# Redesigning a small binder against a Klebsiella transposase, one step at a time

Transposases are enzymes that move segments of DNA. The target here was a transposase sequence from Klebsiella, possibly one domain of the protein, and the binder was a small helical protein of 86 residues.

Target: MKHNDFKRLVMQEMANGAVRFKVVCIDKEISLCWTNAQGFLCNSILYTVKRSRMSQCERRRLQMYRLWLKNEIP

Starting binder: SSLSRRERQRLIAEALDDADDAYRNGSPPPLSREEMLESARRDLARLRAGELSEDEIEELAGGPDPDAREEAAAFLQEVIDGLEAQ

Modelled complex:
């Protein structure tokens, strides 16, 4: 997912009352997770790791998704 | 992915409650703020010098993209700006 699309998704879900945003990596899928206003756990896949191990560039992308959330979501 | 939708949702819920991140692909430990900034600056300089591979550019762009070079550059600049603002 492009970085601007990631930011737009977070801001849209926040405006709709979502909370508990986190970026996780499970089974080679980097996902944005949140709890919506109805209390349901939601996710969206941001990036799929290409090989068995995450590359340095893929690591930077994961950490930047997390950094952006930390800076923008109290 | 070999996981069912229900299994993924359960693992995500457990990861949200866990203090440590639950990486399934054996990712290395997180970089410090300073290491991230240095790495992002180096990658941007290499990108501008034409020293990154097509695979590296695509990874930095967040996936396949006809404008992957521009997307990667914009992403790296946002990383640098965000880290410097702290």
């Amino acid at each position: 997912m492009k970085h601007n699309d990631f930011k737009r998704l977070v801001m849209q879900e926040m405006a709709n009352g979502a909370v508990r945003f986190k970026v996780v990596c499970i089974d080679k899928e980097i996902s944005l997770c949140w709890t919506n206003a109805q209390g349901f756990l939601c996710n969206s896949i941001l990036y799929t790791v290409k090989r068995s191990r995450m590359s340095q560039c893929e690591r930077r992308r994961l950490q930047m998704y997390r950094l952006w959330l930390k800076n923008e979501i109290p | 992915s070999s996981l069912s939708r229900r299994e993924r949702q359960r693992l995500i819920a457990e990861a949200l409650d866990d203090a440590d991140d639950a990486y399934r692909n054996g990712s290395p430990p997180p970089l410090s703020r300073e290491e991230m900034l240095e790495s992002a600056r180096r990658d941007l300089a290499r990108l501008r010098a034409g020293e990154l591979s097509e695979d590296e550019i695509e990874e930095l762009a967040g996936g396949p993209d006809p404008d992957a070079r521009e997307e990667a550059a914009a992403f790296l600049q946002e990383v640098i700006d965000g880290l410097e603002a702290q």

The site had two faces. Helix 1 of the binder lay along target strands, where I26, C33 and L41 offered a greasy surface edged by charged K22 and E29. The rest of the binder met target helices, where M64 and L67 sat among the positive residues R60, R61 and K7. K50 and K2 added more positive charge nearby.

Everything below, structures and changes in binding alike, was predicted by computer; nothing was measured. Each step was compared with the working design, the best version so far, which at first was the starting binder.

## 1. G82V

Position 82 lies on helix 4, facing the target's last helix. With no side chain, G82 only just reached the target's N71. The substitution put a valine there.

The prediction was that G82V would make the binder stickier toward the target, and it became the working design. V82 rested against the target's L67. A likely reason is that valine offered a greasy surface where glycine had none.

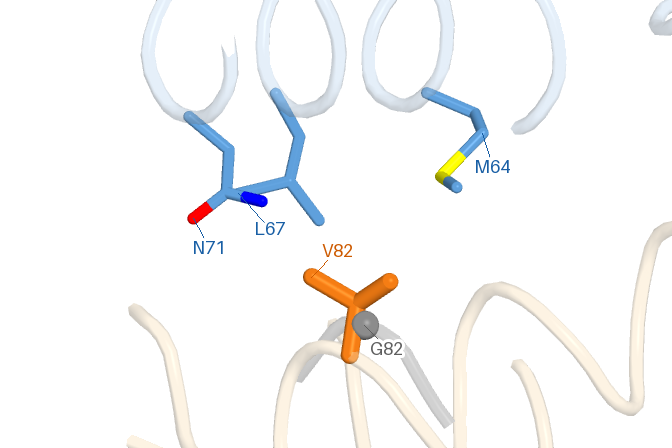
Close-up of G82V, with the old side chain in gray, the new one in orange and the target's M64, L67 and N71 in blue. Here and below, any dashes link polar atoms that lie close in one sampled model; the text counts only contacts that most of the models share.

## 2. M36I

M36, on helix 2, lay against the target's Q63 and L67. Isoleucine is also greasy, but shorter and branched.

According to the prediction, the M36I variant bound the target no differently from the working design, which stayed as it was. I36 touched R60 and Q63 instead. Nearby, L31 gained contact with R60, while S39 lost its contact with R60 and E56 lost C57. One greasy residue had replaced another, and the mixed contacts fit an even result.

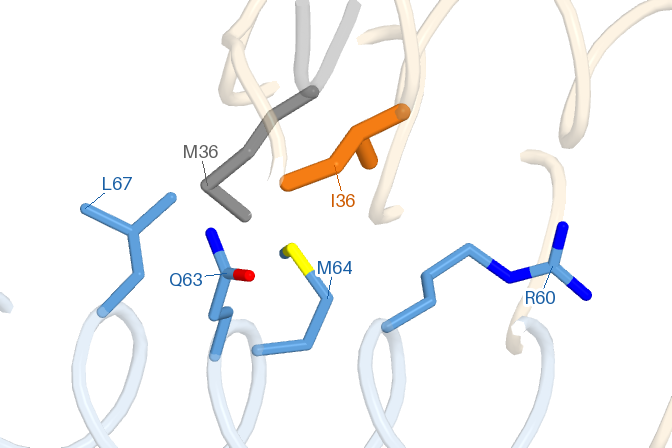
Close-up of M36I, with the target's R60, Q63, M64 and L67.

## 3. D17S

D17, on helix 1, formed a salt bridge with the target's R20. Serine is small and polar but carries no charge.

D17S was classed as affinity-reducing by the prediction, so the working design kept D17. The model did not place S17 reliably, so its new contacts cannot be read. The loss of a negative charge opposite R20 probably mattered.

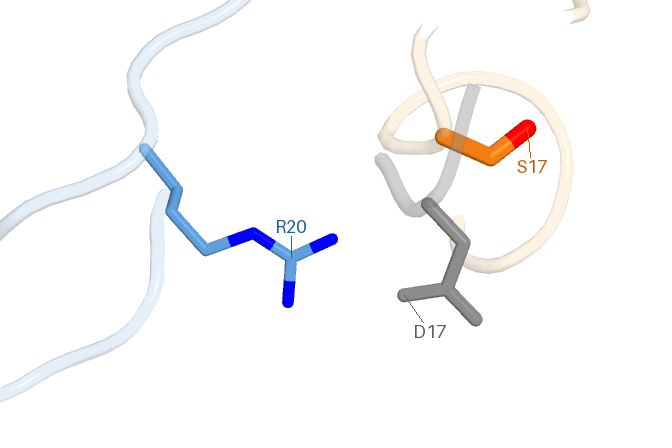
Close-up of D17S, with the target's R20.

## 4. D55A

D55, on helix 3, made a salt bridge with the target's K50. The substitution cut the side chain back to alanine's single methyl group.

Of the two, the predicted better binder was the working design, and D55 stayed. The position of A55 was too uncertain to describe its contacts. Alanine cannot form a salt bridge, which likely explains the drop.

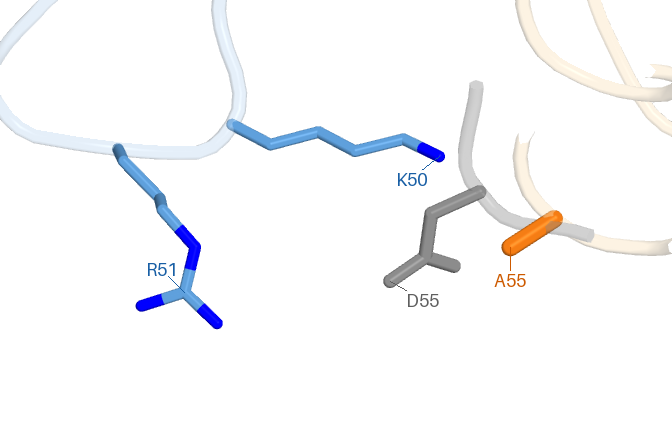
Close-up of D55A, with the target's K50 and R51.

## 5. E59Y

E59, also on helix 3, hydrogen-bonded to the target's S55 and touched C57 and E58. It also sat close to E58, a residue of like charge. Tyrosine would remove that clash of charges, but it is much bulkier.

The substitution was predicted to render the binder less sticky toward the target, and the working design was unchanged. Y59 had no dependable placement, so the contacts do not explain the result; tyrosine's bulk may have suited this spot poorly.

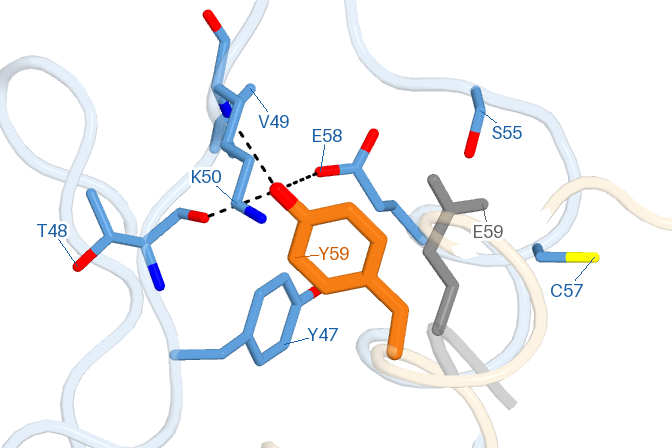
Close-up of E59Y, with the target's Y47, T48, V49, K50, S55, C57 and E58.

## 6. P28L and A40S

Two substitutions came together. P28, in the loop before helix 2, touched the target's M54 and R59. A40, on helix 2, had no lasting contact with the target.

According to the prediction, the double variant bound the target better than the working design, and both changes were carried forward. L28 kept R59 but not M54, and S40 came only just within reach of R60. Around them, L31 gained R60, V82 gained M64, and the backbone of S39 hydrogen-bonded to R60, while S39's packing against R60 and E56's contact with C57 disappeared. The gain cannot be assigned to either substitution alone.

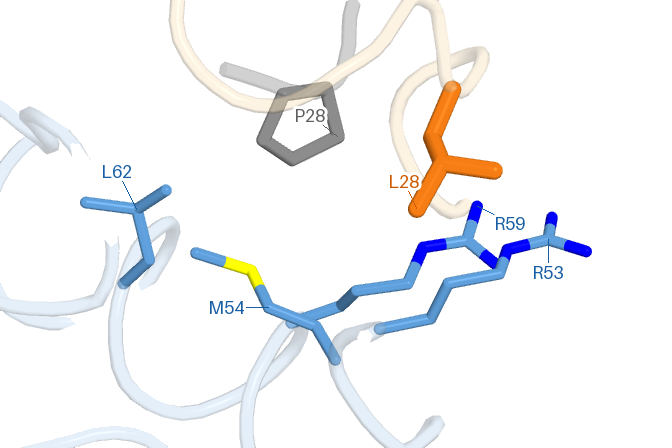
Close-up of P28L, with the target's R53, M54, R59 and L62.

## 7. V79M

V79, on helix 4, sat against the target's M64. Methionine is longer and more flexible, and still greasy.

The prediction classed V79M as affinity-neutral, so the working design kept valine. M79 touched R60 as well as M64. Elsewhere, D21 gained a salt bridge with K22, but G62 lost its backbone hydrogen bond with M1. The extra reach may have been offset by the loss elsewhere.

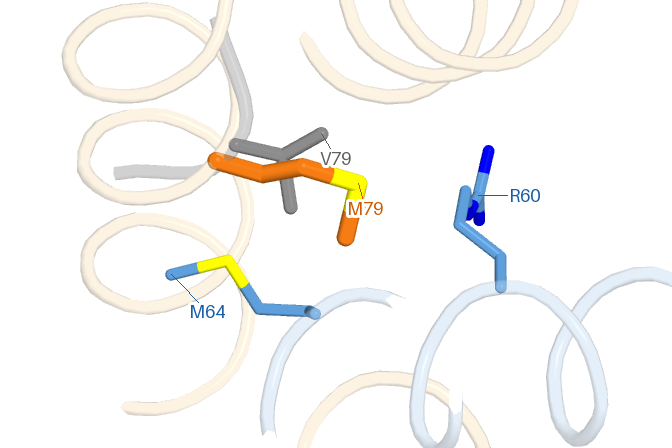
Close-up of V79M, with the target's R60 and M64.

## 8. P30N and S40T

P30, in the loop before helix 2, grazed the target's R59 and Q63. S40, on helix 2, came only just near R60. The substitutions brought in asparagine, which is polar, and threonine, which is slightly larger than serine.

Of the two, the better binder by prediction was the working design, and by a wide margin; it stayed in place. N30 gained a hydrogen bond to Q63, T40 still barely met R60, and E56 regained C57. But neighboring L31 lost R59, R60 and its backbone hydrogen bond to Q63. Those losses may outweigh the gains, though the pair leaves open which substitution was responsible.

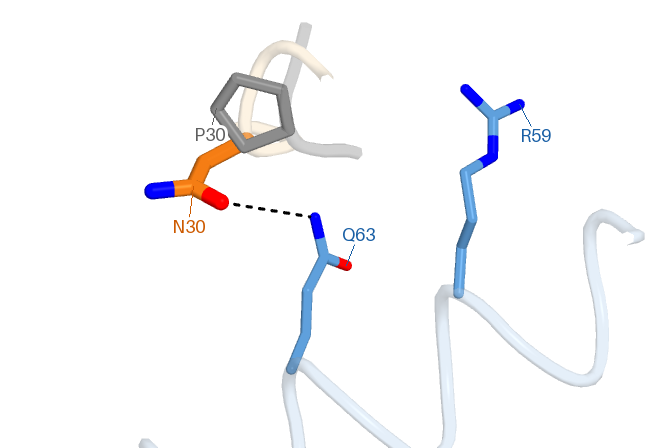
Close-up of P30N, with the target's R59 and Q63.

## 9. G62Y and E71D

G62, in the loop after helix 3, shared a backbone hydrogen bond with the target's M1. E71, on helix 4, lay against K2. Tyrosine brought an aromatic ring to the loop, and aspartate kept E71's charge on a shorter side chain.

Together they were predicted to render the binder no more or less sticky toward the target, and neither was adopted. Y62 touched M1 and Y47, and D71 added a salt bridge to its contact with K2. Against that, E58 lost its salt bridge with K50, and E59 lost its contact with the target's E58. New contacts balanced by lost ones would fit the result.

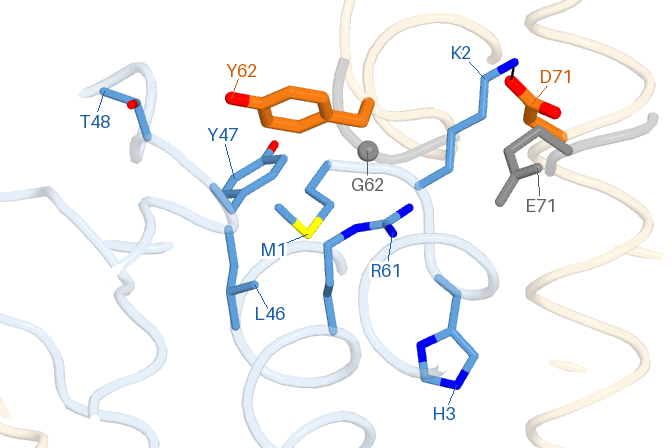
Close-up of G62Y and E71D, with the target's M1, K2, H3, L46, Y47, T48 and R61.

## 10. I12V and A61Q

I12, on helix 1, was buried against the target's I26, C33, L41 and N43. A61, at the end of helix 3, grazed M1, K2 and R61. Valine is one carbon smaller than isoleucine; glutamine is longer and polar.

According to the prediction, this double variant bound the target worse than the working design, which was retained. V12 had no lasting contact. Q61 touched K2 and made a backbone hydrogen bond to R61, and D65 also reached K2. Yet helix 1 lost R8's salt bridge with E29, D17's with R20, and A15's backbone hydrogen bond to K22. The weakened hold of helix 1 is a plausible cause, but the two substitutions were not separated.

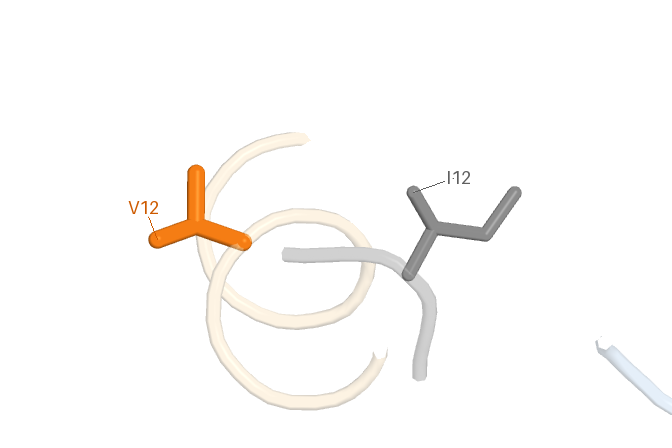
Close-up of I12V, with the old binder laid onto the new pose and no target residue close enough to be drawn.

## 11. D21I and L76M

D21, in the loop after helix 1, formed a salt bridge with the target's R66 and touched V24. L76, on helix 4, only just met R60. The first substitution replaced charge with grease; the second exchanged one greasy side chain for another.

The prediction classed the pair as affinity-reducing, and the working design was kept. I21 barely met K22, and M76 had no steady contact. Isoleucine cannot replace the salt bridge with R66, a likely factor, although L76M may have contributed.

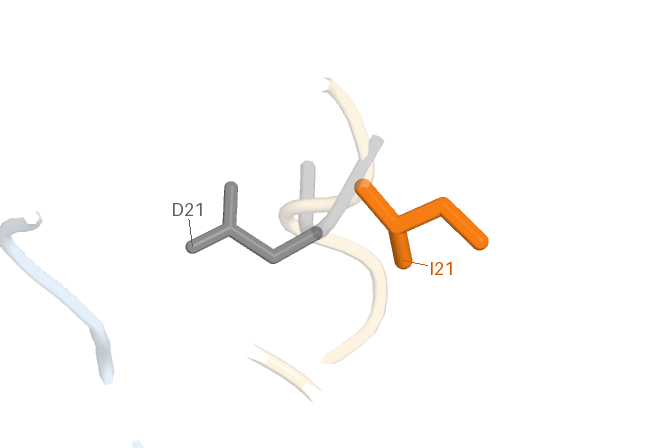
Close-up of D21I, with the old binder laid onto the new pose and no target residue close enough to be drawn.

## 12. V79F

This step returned to V79 on helix 4, still resting against the target's M64. Phenylalanine brought a large, rigid aromatic ring.

Of the two, the working design was predicted to be much the better binder, and valine stayed. F79 touched more of the target, namely R60, M64 and L67. However, I12 lost N43, L31 lost R60 and V82 lost M64. The ring may have been too bulky to fit without disturbing its surroundings.

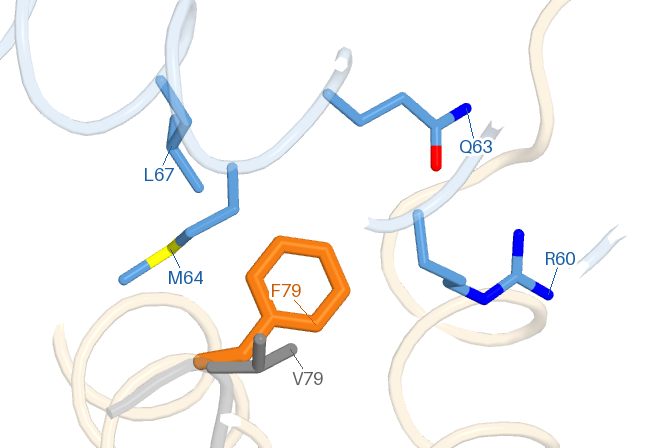
Close-up of V79F, with the target's R60, Q63, M64 and L67.

## 13. V79I

The same valine, in contact with the target's M64, was replaced by isoleucine, which is one carbon larger and keeps the branched shape.

The substitution was predicted to render the binder far stickier toward the target, and it joined the working design. I79 touched R60 and M64. M36 also gained M64, S39 a hydrogen bond to Q56, and D55 a salt bridge with R51. S39 lost its backbone hydrogen bond to R60, and E78 lost contact with H3 and M64. A modest increase in greasy bulk may have suited the spot, but M79 had touched the same two residues without a gain, so contacts alone do not explain the difference.

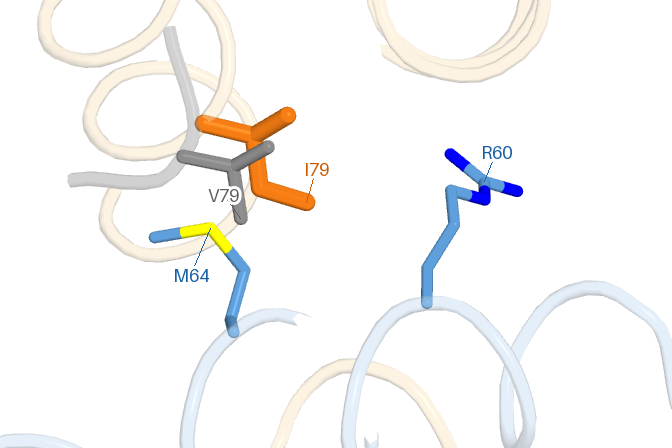
Close-up of V79I, with the target's R60 and M64.

## 14. L60F

L60, on helix 3, lay against the target's C57, while its backbone hydrogen-bonded to R61. Phenylalanine kept the position greasy but made it larger and aromatic.

According to the prediction, the L60F variant bound the target far worse than the working design, which kept leucine. F60 held both contacts and added R60. Other gains included E59 against K50, but L31 lost Q63, and S39 and S40 lost their hydrogen bonds to Q56 and R60. The larger ring may have fitted poorly here.

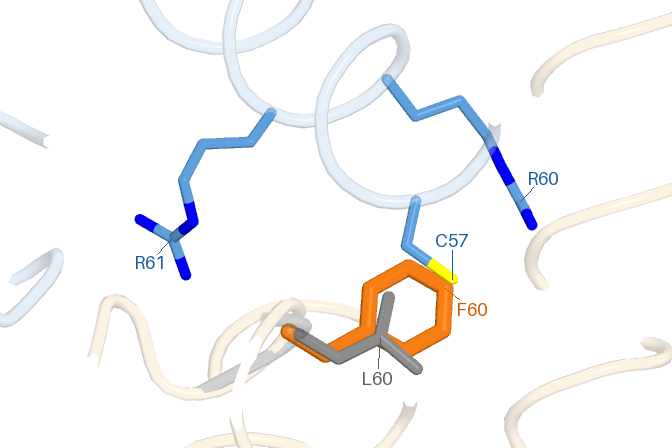
Close-up of L60F, with the target's C57, R60 and R61.

## 15. Q9K and D65S

Q9, on helix 1, only brushed the target's L41 and N43. D65, in the loop before helix 4, made a salt bridge with K2. The substitutions added a positive charge at 9 and removed a negative one at 65.

The prediction classed the pair as strongly affinity-reducing, and the working design was unchanged. Neither K9 nor S65 had a steady contact. M36 lost R60 and M64, and S39 lost Q56, despite a few gains, including L83 against L67. Losing the charge opposite K2 probably hurt, but the share due to each substitution is unknown.

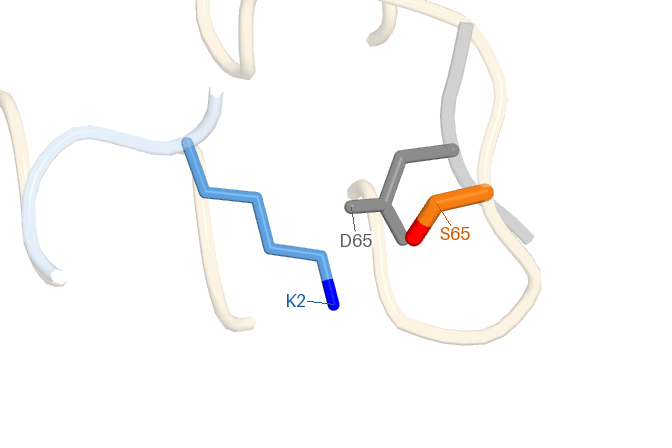
Close-up of D65S, with the target's K2.

## 16. R8Q

R8, on helix 1, formed a salt bridge with the target's E29 and a hydrogen bond to S31. Glutamine is polar but uncharged.

Of the two, the better binder was predicted to be the working design, and R8 remained. Q8 had no steady contact, and the predicted pose shifted. D17 gained a salt bridge with K22, but L11 lost I26, and I12 lost I26 and C33. The missing positive charge opposite E29 is the likeliest cause.

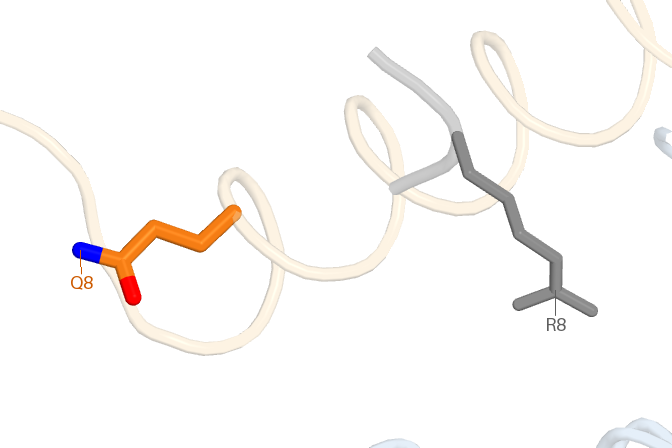
Close-up of R8Q, with the old binder laid onto the new pose and no target residue close enough to be drawn.

## The final design

The best design overall was the working design from step 13, which carried G82V, P28L, A40S and V79I. It was predicted to bind far better than the starting binder.

Final binder: SSLSRRERQRLIAEALDDADDAYRNGSLPPLSREEMLESSRRDLARLRAGELSEDEIEELAGGPDPDAREEAAAFLQEIIDVLEAQ

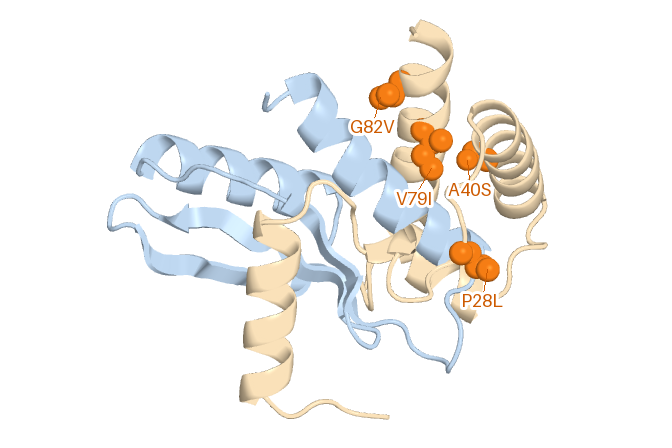
The whole final complex, with the target in pale blue, the binder in pale orange and the side chains that differ from the start as orange spheres.

## What this target wants from a binder

The predictions favor matching charge along the edges of the site. Negative side chains suit the positions facing the target's basic residues: D17 opposite R20, and D55 near K50 and R51. Replacing either with a small uncharged residue was predicted to weaken binding. D21 and D65 probably belong to the same group, though each was tested only alongside another change. R8 is the reverse case, a positive residue that answers the target's E29. E59 is also best kept, although the reason is less clear.

Between the charges, the predictions favor greasy side chains of the right size. On helix 4, valine at 82 was preferred to glycine. At 79, isoleucine was best, valine and methionine were about equal, and phenylalanine was far worse. Leucine at 60 was likewise preferred to phenylalanine. I12 appears worth keeping against I26, C33 and L41, but its trial included A61Q. Position 36 was more tolerant, accepting methionine or isoleucine.

In the loop before helix 2, L28 together with S40 was favored, while N30 together with T40 was not; neither pair shows which member mattered. What to avoid is clearer: giving up a charge that has a partner, or forcing an aromatic ring into position 60 or 79. More contact was not a reliable guide, since F79 and F60 each touched more of the target than the residue they replaced and were still predicted to bind far worse.